Shaping a nanobody against holo-[acyl-carrier-protein] synthase

The starting design is a nanobody that lays its CDR3 loop along a strand of holo-[acyl-carrier-protein] synthase and rests CDR2 against a helix. All structures and changes in binding described here are computed, and none has been confirmed by measurement.

Target sequence: MDSMAVGCDIVEISRIREAAQRHPRFLRRVFSPAEIAECESRPNPWQSFAARFAAKEAVIKALPAGCSPALTEMEVLRDPAGKPQLFFTGAAAGLVEKSGWNGWSVSLSHDRDHAIATVIAWRTKREEAMRCDL

Starting nanobody: QVQLQESGGGLVQAGGSLRLSCAASGSTSSIFGMGWYRQAPGKQRELVAHSYGEDYIAYADSVKGRFTISRDNAKNTVYLQMNSLKPEDTAVYYCNARALVRYPILKDYWGQGTQVTVSS

This is the structural model for those sequences.
């Protein structure tokens, strides 16, 4: 493991709910269809949306300056055990593939009012500089 | 590489049924999820039904209760049973496969599409 990057973000759950209520296309601009389907299946979907929004912001903070993947191309989905996992699609997948960052981990949490996400990325190979070559 | 082949489209009267099939070939062990999108003339491609991973099945609101997605993992095939068809369901239906190339990278693969036409 030659280097690590970390990103963290906290967001008010009500901010996400209110943005979606005011802007009919907000959810589709931020979240993938898979994420929307998963979040809407939950008893309290706004906690789930807010946590995933925080995760996307955390990914951006972990990436080098000038890397800004589309929000819908960073997907947070639960595995069969119910654990959130981070995936990259589209142009974001290309960026990650070229970067040499081969390890990623995400953790989500929330209380009544806020959601938080932490993202860790790491390399396990020799010095290939992280780049944004979109 | 994943290749997708759709079948089962066609012309049907309103209220009728069709069953779409999509068989995957190539690097099929990497497939994470399979499903269906559709695109009507002048509209954007939209989700119809998708089995994202093994635990997440999503349906568009407009098709819930009428359409059923199913998978045969042994054949790497996804099916869409479409019942109570309406003229509004007229579209080109595209098979989608999501393949886990290497964690955390997902890639989308698309079929060529199959036309479904529902006459009134």

Numbering runs sequentially along each chain, not by an antibody scheme. Binder residues P104 and L106 form backbone hydrogen bonds with target F88, while binder R98 makes a salt bridge with target E75. Each step mutates the template, meaning the best nanobody so far.

Step 1 combines Y52I, R102V, Y103V and P104E. In the template, Y52 rests on target P33 and A34, R102 pairs with target E97, Y103 contacts target Q85, L86 and F87, and P104 lies against target F88 and W104. Predicted affinity is far lower, and the template stays. No reliable pose emerges, so the cause is uncertain, though losing the rigid proline may unsettle CDR3.

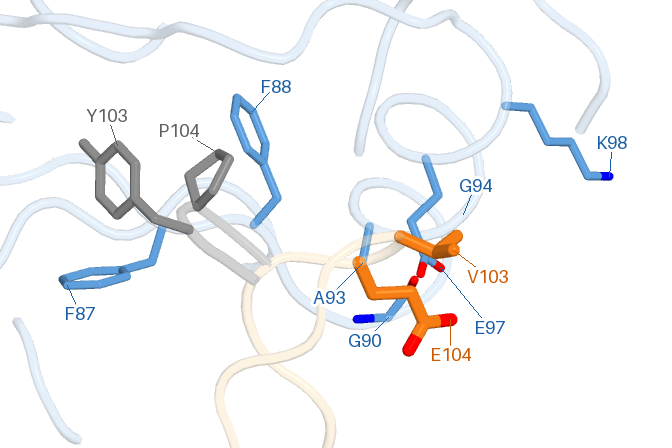
P104E and Y103V are overlaid on the template's pose near target F87, F88 and E97, with old side chains gray, new ones orange and target residues blue. In every panel, a dashed line is a polar contact in that particular model; only those that persist from model to model count as bonds in the text.

Step 2 makes F32T, D55E, I105A and K107R. F32 leans on target F87, D55 grazes target P80, I105 meets target A93, V96 and E97, and K107 has no steady partner. The variant ranks better and becomes the template. T32 and E55 make no lasting contact, A105 only brushes the target, and R107 takes over the E97 salt bridge from binder R102. That arginine now lies against the like-charged target R126, while P104 gains target N102 and Y103 loses its bond to target Q85. The new salt bridge may help, but no mutation can be credited alone.

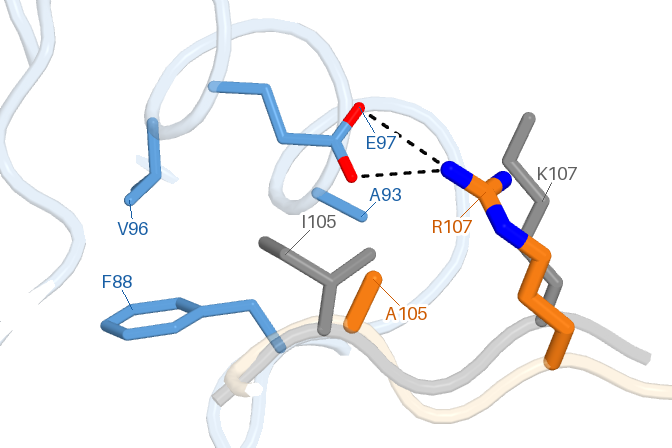
I105A and K107R are shown with target F88, A93, V96 and E97.

Step 3, Y56V, replaces a tyrosine resting against target E38. The design is predicted to bind more tightly, and V56 is carried forward. Valine touches both A37 and E38, suggesting that a compact, branched side chain fits this target helix better.

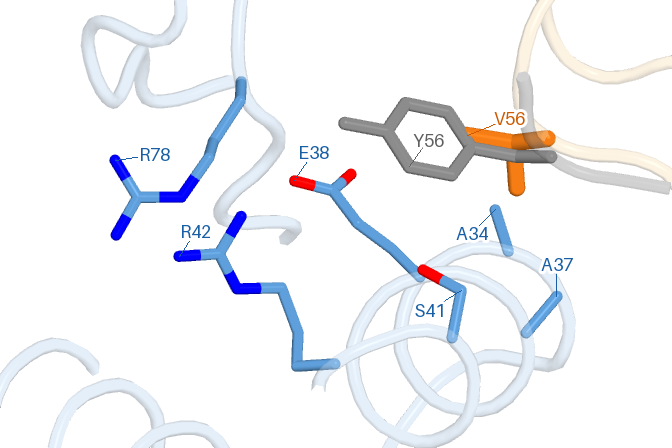
Y56V is shown beside target A34, A37 and E38.

Step 4 introduces A105S and L106S. A105 lightly touches target F88, A93 and E97, while L106 covers target F87 and bonds to the F88 backbone. This pair ranks far worse and is dropped. S105 gains a hydrogen bond to E97, and S106 keeps the backbone bond but loses the F87 packing. Binder Y52 also loses contact with target A37. A new polar bond probably cannot repay the loss of nonpolar cover over an aromatic ring.

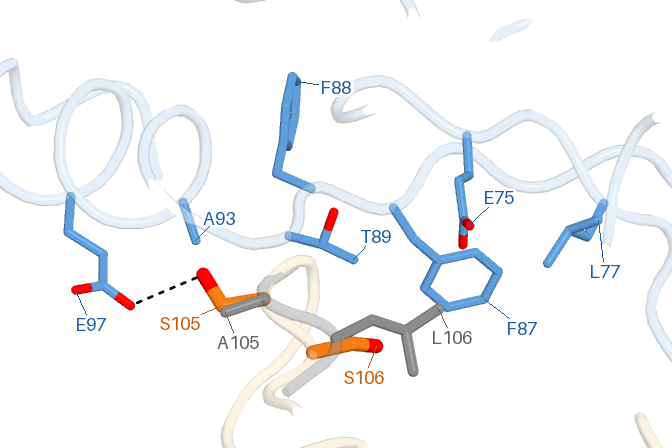
L106S and A105S appear with target F87, F88, A93 and E97.

Step 5 tries R102W and Y103F. R102 only grazes target E97, whereas Y103 lies against target F87 and W104 and hydrogen-bonds to the backbone of target L86 and W104. Predicted affinity is much lower, so neither is kept. W102 contacts target E97 and R126, but F103 retains only F87. Binder P104 loses its packing with target N102 and W104, and R107 loses its salt bridge. The tyrosine hydroxyl may position the whole loop, although the bulky tryptophan could also be responsible.

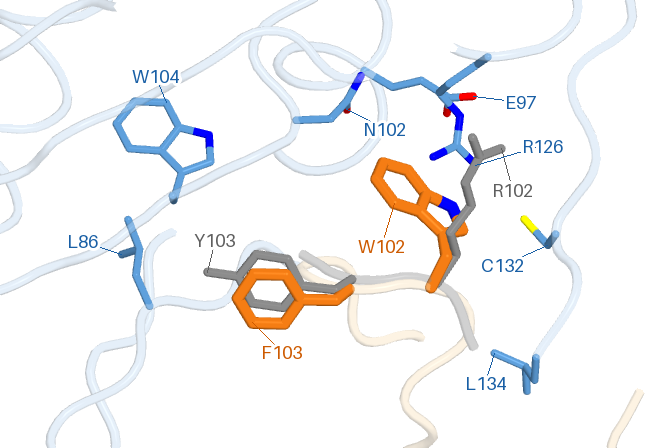
Y103F and R102W are drawn with target L86, E97, W104 and R126.

Step 6 is T28I, at a CDR1 position without steady target contact. The ranking is about the same, and T28 stays. Isoleucine finds no partner either, which likely explains the indifference.

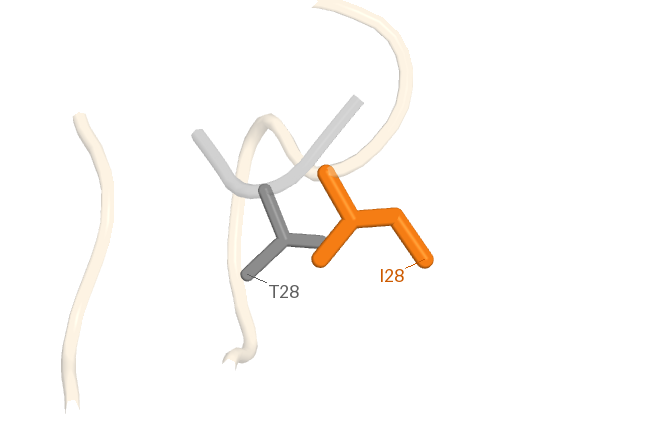
T28I is shown with no target residue near enough to draw.

Step 7 brings together Y52H, R98Y, Y103Q and R107Y. Y52 covers target P33, A34 and A37, Y103 holds target L86, F87 and W104, and the arginines pair with target E75 and E97. The variant is predicted to bind far more weakly and is set aside. Its pose is uncertain, but removing both positive charges along with the tyrosine contacts is plausibly costly.

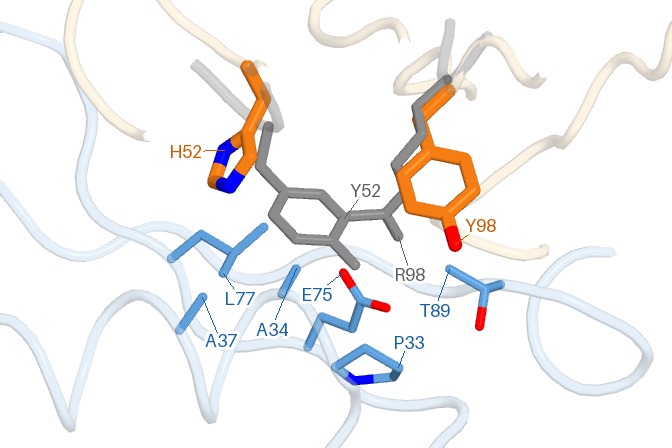
Y52H and R98Y are placed on the template's pose near target P33, A34, A37 and E75.

Step 8 pairs Y52F, facing target P33, A34 and A37, with L100I, facing target F87. Predicted affinity is higher, and both mutations enter the template. The partners are unchanged, so the contacts do not explain the gain. Phenylalanine may better suit the nonpolar proline and alanines, or isoleucine may fit F87 more snugly.

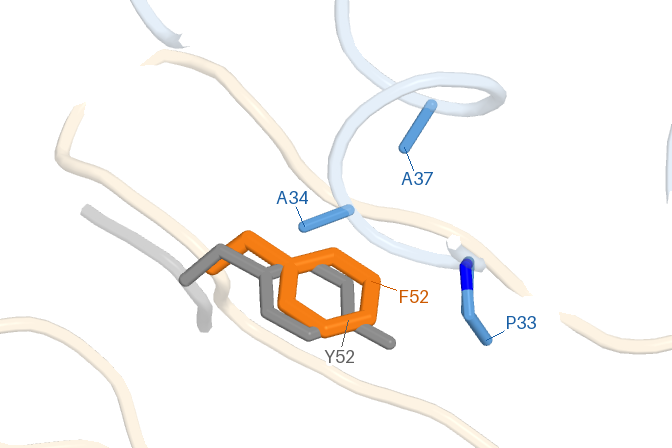
Y52F is shown against target P33, A34 and A37.

Step 9, F52L, replaces the ring spanning those same helix residues. The design ranks far worse, and F52 remains. Leucine reaches only target A34, which suggests that this patch needs the breadth of a ring as well as hydrophobicity.

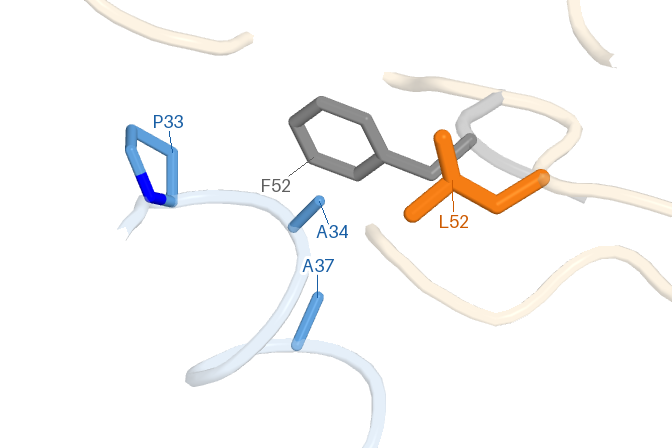
F52L appears beside target P33, A34 and A37.

Step 10, A58G, removes a methyl group from a residue that just brushes target A37. Predicted affinity is lower, so alanine stays. Glycine still grazes A37, but the pose shifts: F52 leaves the helix for target D79, and binder Y37 and L47 meet target P33. Alanine may help by holding CDR2 in shape, since glycine allows more backbone freedom.

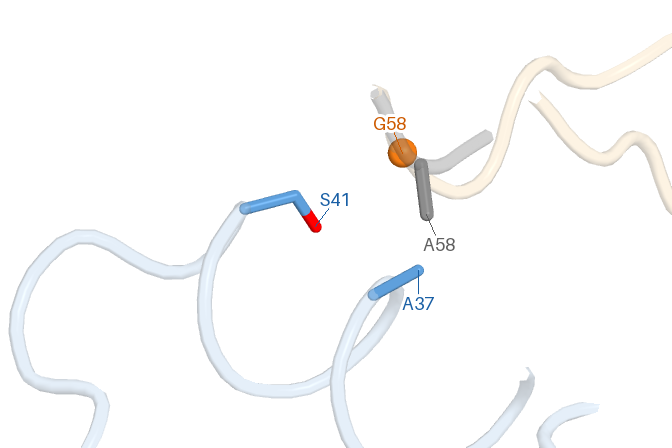
A58G is shown near target A37 and S41, with the old binder laid onto the new pose.

Step 11 combines A58N, R98S, Y103H and A105D. A58 skims target A37, A105 skims target F88 and A93, R98 pairs with target E75, and Y103 holds target L86, F87 and W104. The result ranks far worse and is discarded. No dependable pose is available, but possible causes include the missing arginine and tyrosine and an aspartate placed near the acidic target E97.

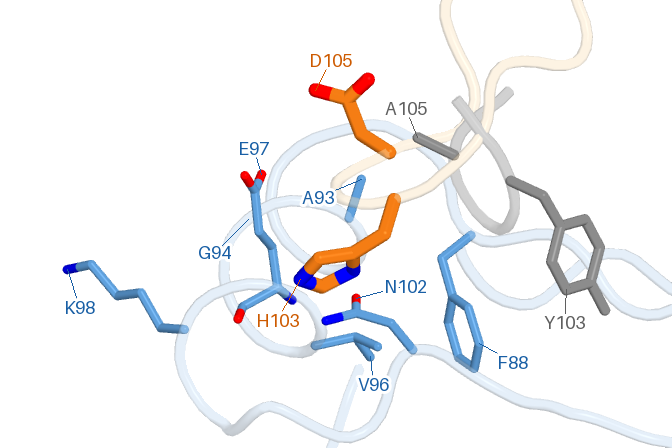
Y103H and A105D are overlaid on the template's pose near target F88, A93 and E97.

Step 12 makes F52W at the contact with target P33, A34 and A37, and R98Q at the salt bridge with target E75. This design is predicted to bind much more weakly, leaving the template unchanged. It cannot be placed with confidence. Tryptophan may be too large, neutral glutamine cannot form a salt bridge, and the two effects cannot be separated.

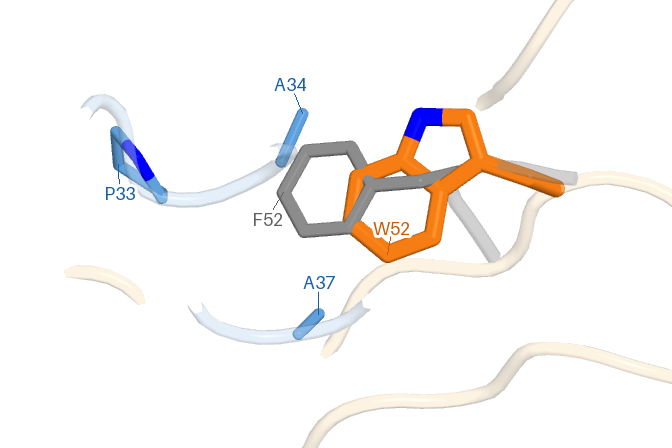
F52W is set on the template's pose beside target P33, A34 and A37.

Step 13 tests I100Y and Y103K. Both original residues touch target F87, and Y103 also engages target L86 and W104. Predicted affinity is far lower, and the pair is rejected. In a shifted pose, Y100 still meets F87, but K103 merely grazes target N102, and F52 loses target A37. Losing the ring and hydrogen bonds of Y103 is a likely cause, though the added bulk of Y100 may contribute.

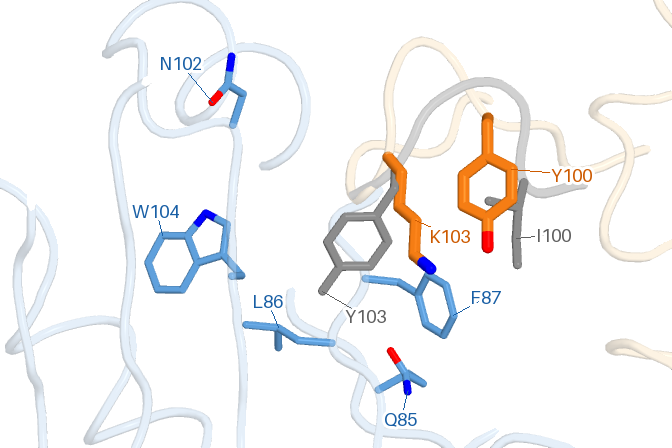
Y103K and I100Y are drawn with target L86, F87, N102 and W104.

Step 14 introduces T32R and V56Y. T32 has no stable partner, while V56 sits against target A37 and E38. The variant ranks worse and is not kept. R32 makes no steady contact, and Y56 touches and hydrogen-bonds to E38 but gives up A37. Together with step 3, this suggests that valine's fit is worth more than the added bond, although R32 may play a part.

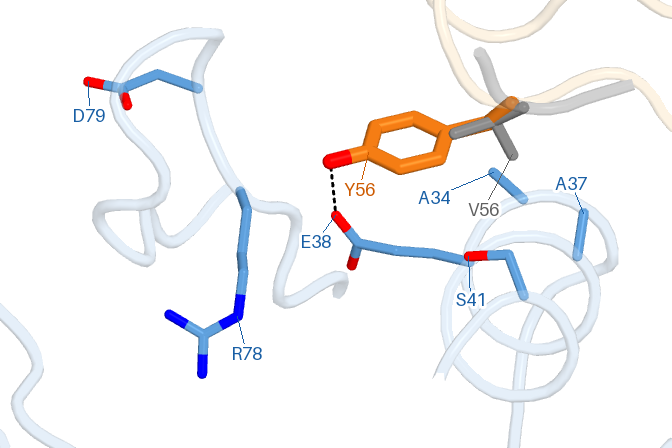
V56Y is shown near target A37, E38 and S41.

Step 15, A105V, enlarges a residue in slight contact with target F88 and A93. Predicted affinity is essentially unchanged, and the template keeps alanine. Valine settles against target A93 and E97 while binder Y103 loses its packing with target W104, so gain and loss may cancel.

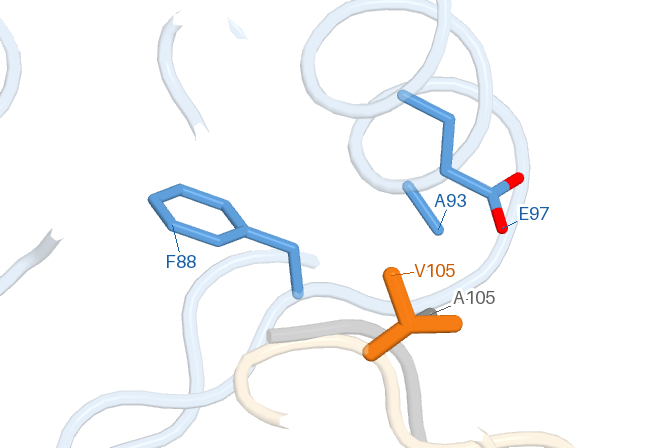
A105V appears with target F88, A93 and E97.

The best design is the template from step 8, carrying F32T, Y52F, D55E, Y56V, L100I, I105A and K107R. It ranks far better than the start, and its interface is predicted with confidence.

Final nanobody: QVQLQESGGGLVQAGGSLRLSCAASGSTSSITGMGWYRQAPGKQRELVAHSFGEEVIAYADSVKGRFTISRDNAKNTVYLQMNSLKPEDTAVYYCNARAIVRYPALRDYWGQGTQVTVSS

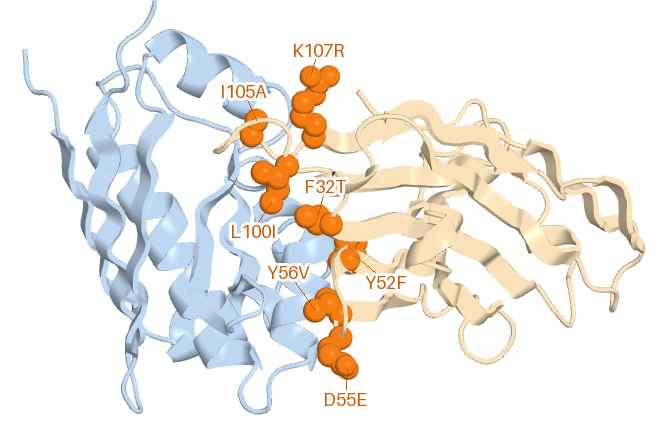
The final complex shows the target in pale blue, the binder in pale orange and side chains that differ from the start as orange spheres.

The predictions favor a binder whose CDR3 pairs with the backbone of target F88 through P104 and L106, and covers target F87 with the nonpolar I100 and L106. They favor tyrosine at binder position 103, for its ring and its hydrogen bonds to the target backbone, and arginine at 98 opposite target E75, although these residues were changed only alongside others. Against the target helix at P33 to E38, they prefer phenylalanine at binder position 52 and valine at 56, with alanine rather than glycine at 58. Position 105 accepts alanine or valine, and R107 arrives with an improvement, though its salt bridge is not among the final design's steady contacts. The changes to avoid are those that shrink the ring at 52, remove the charge at 98, replace Y103, or trade nonpolar packing for an extra hydrogen bond.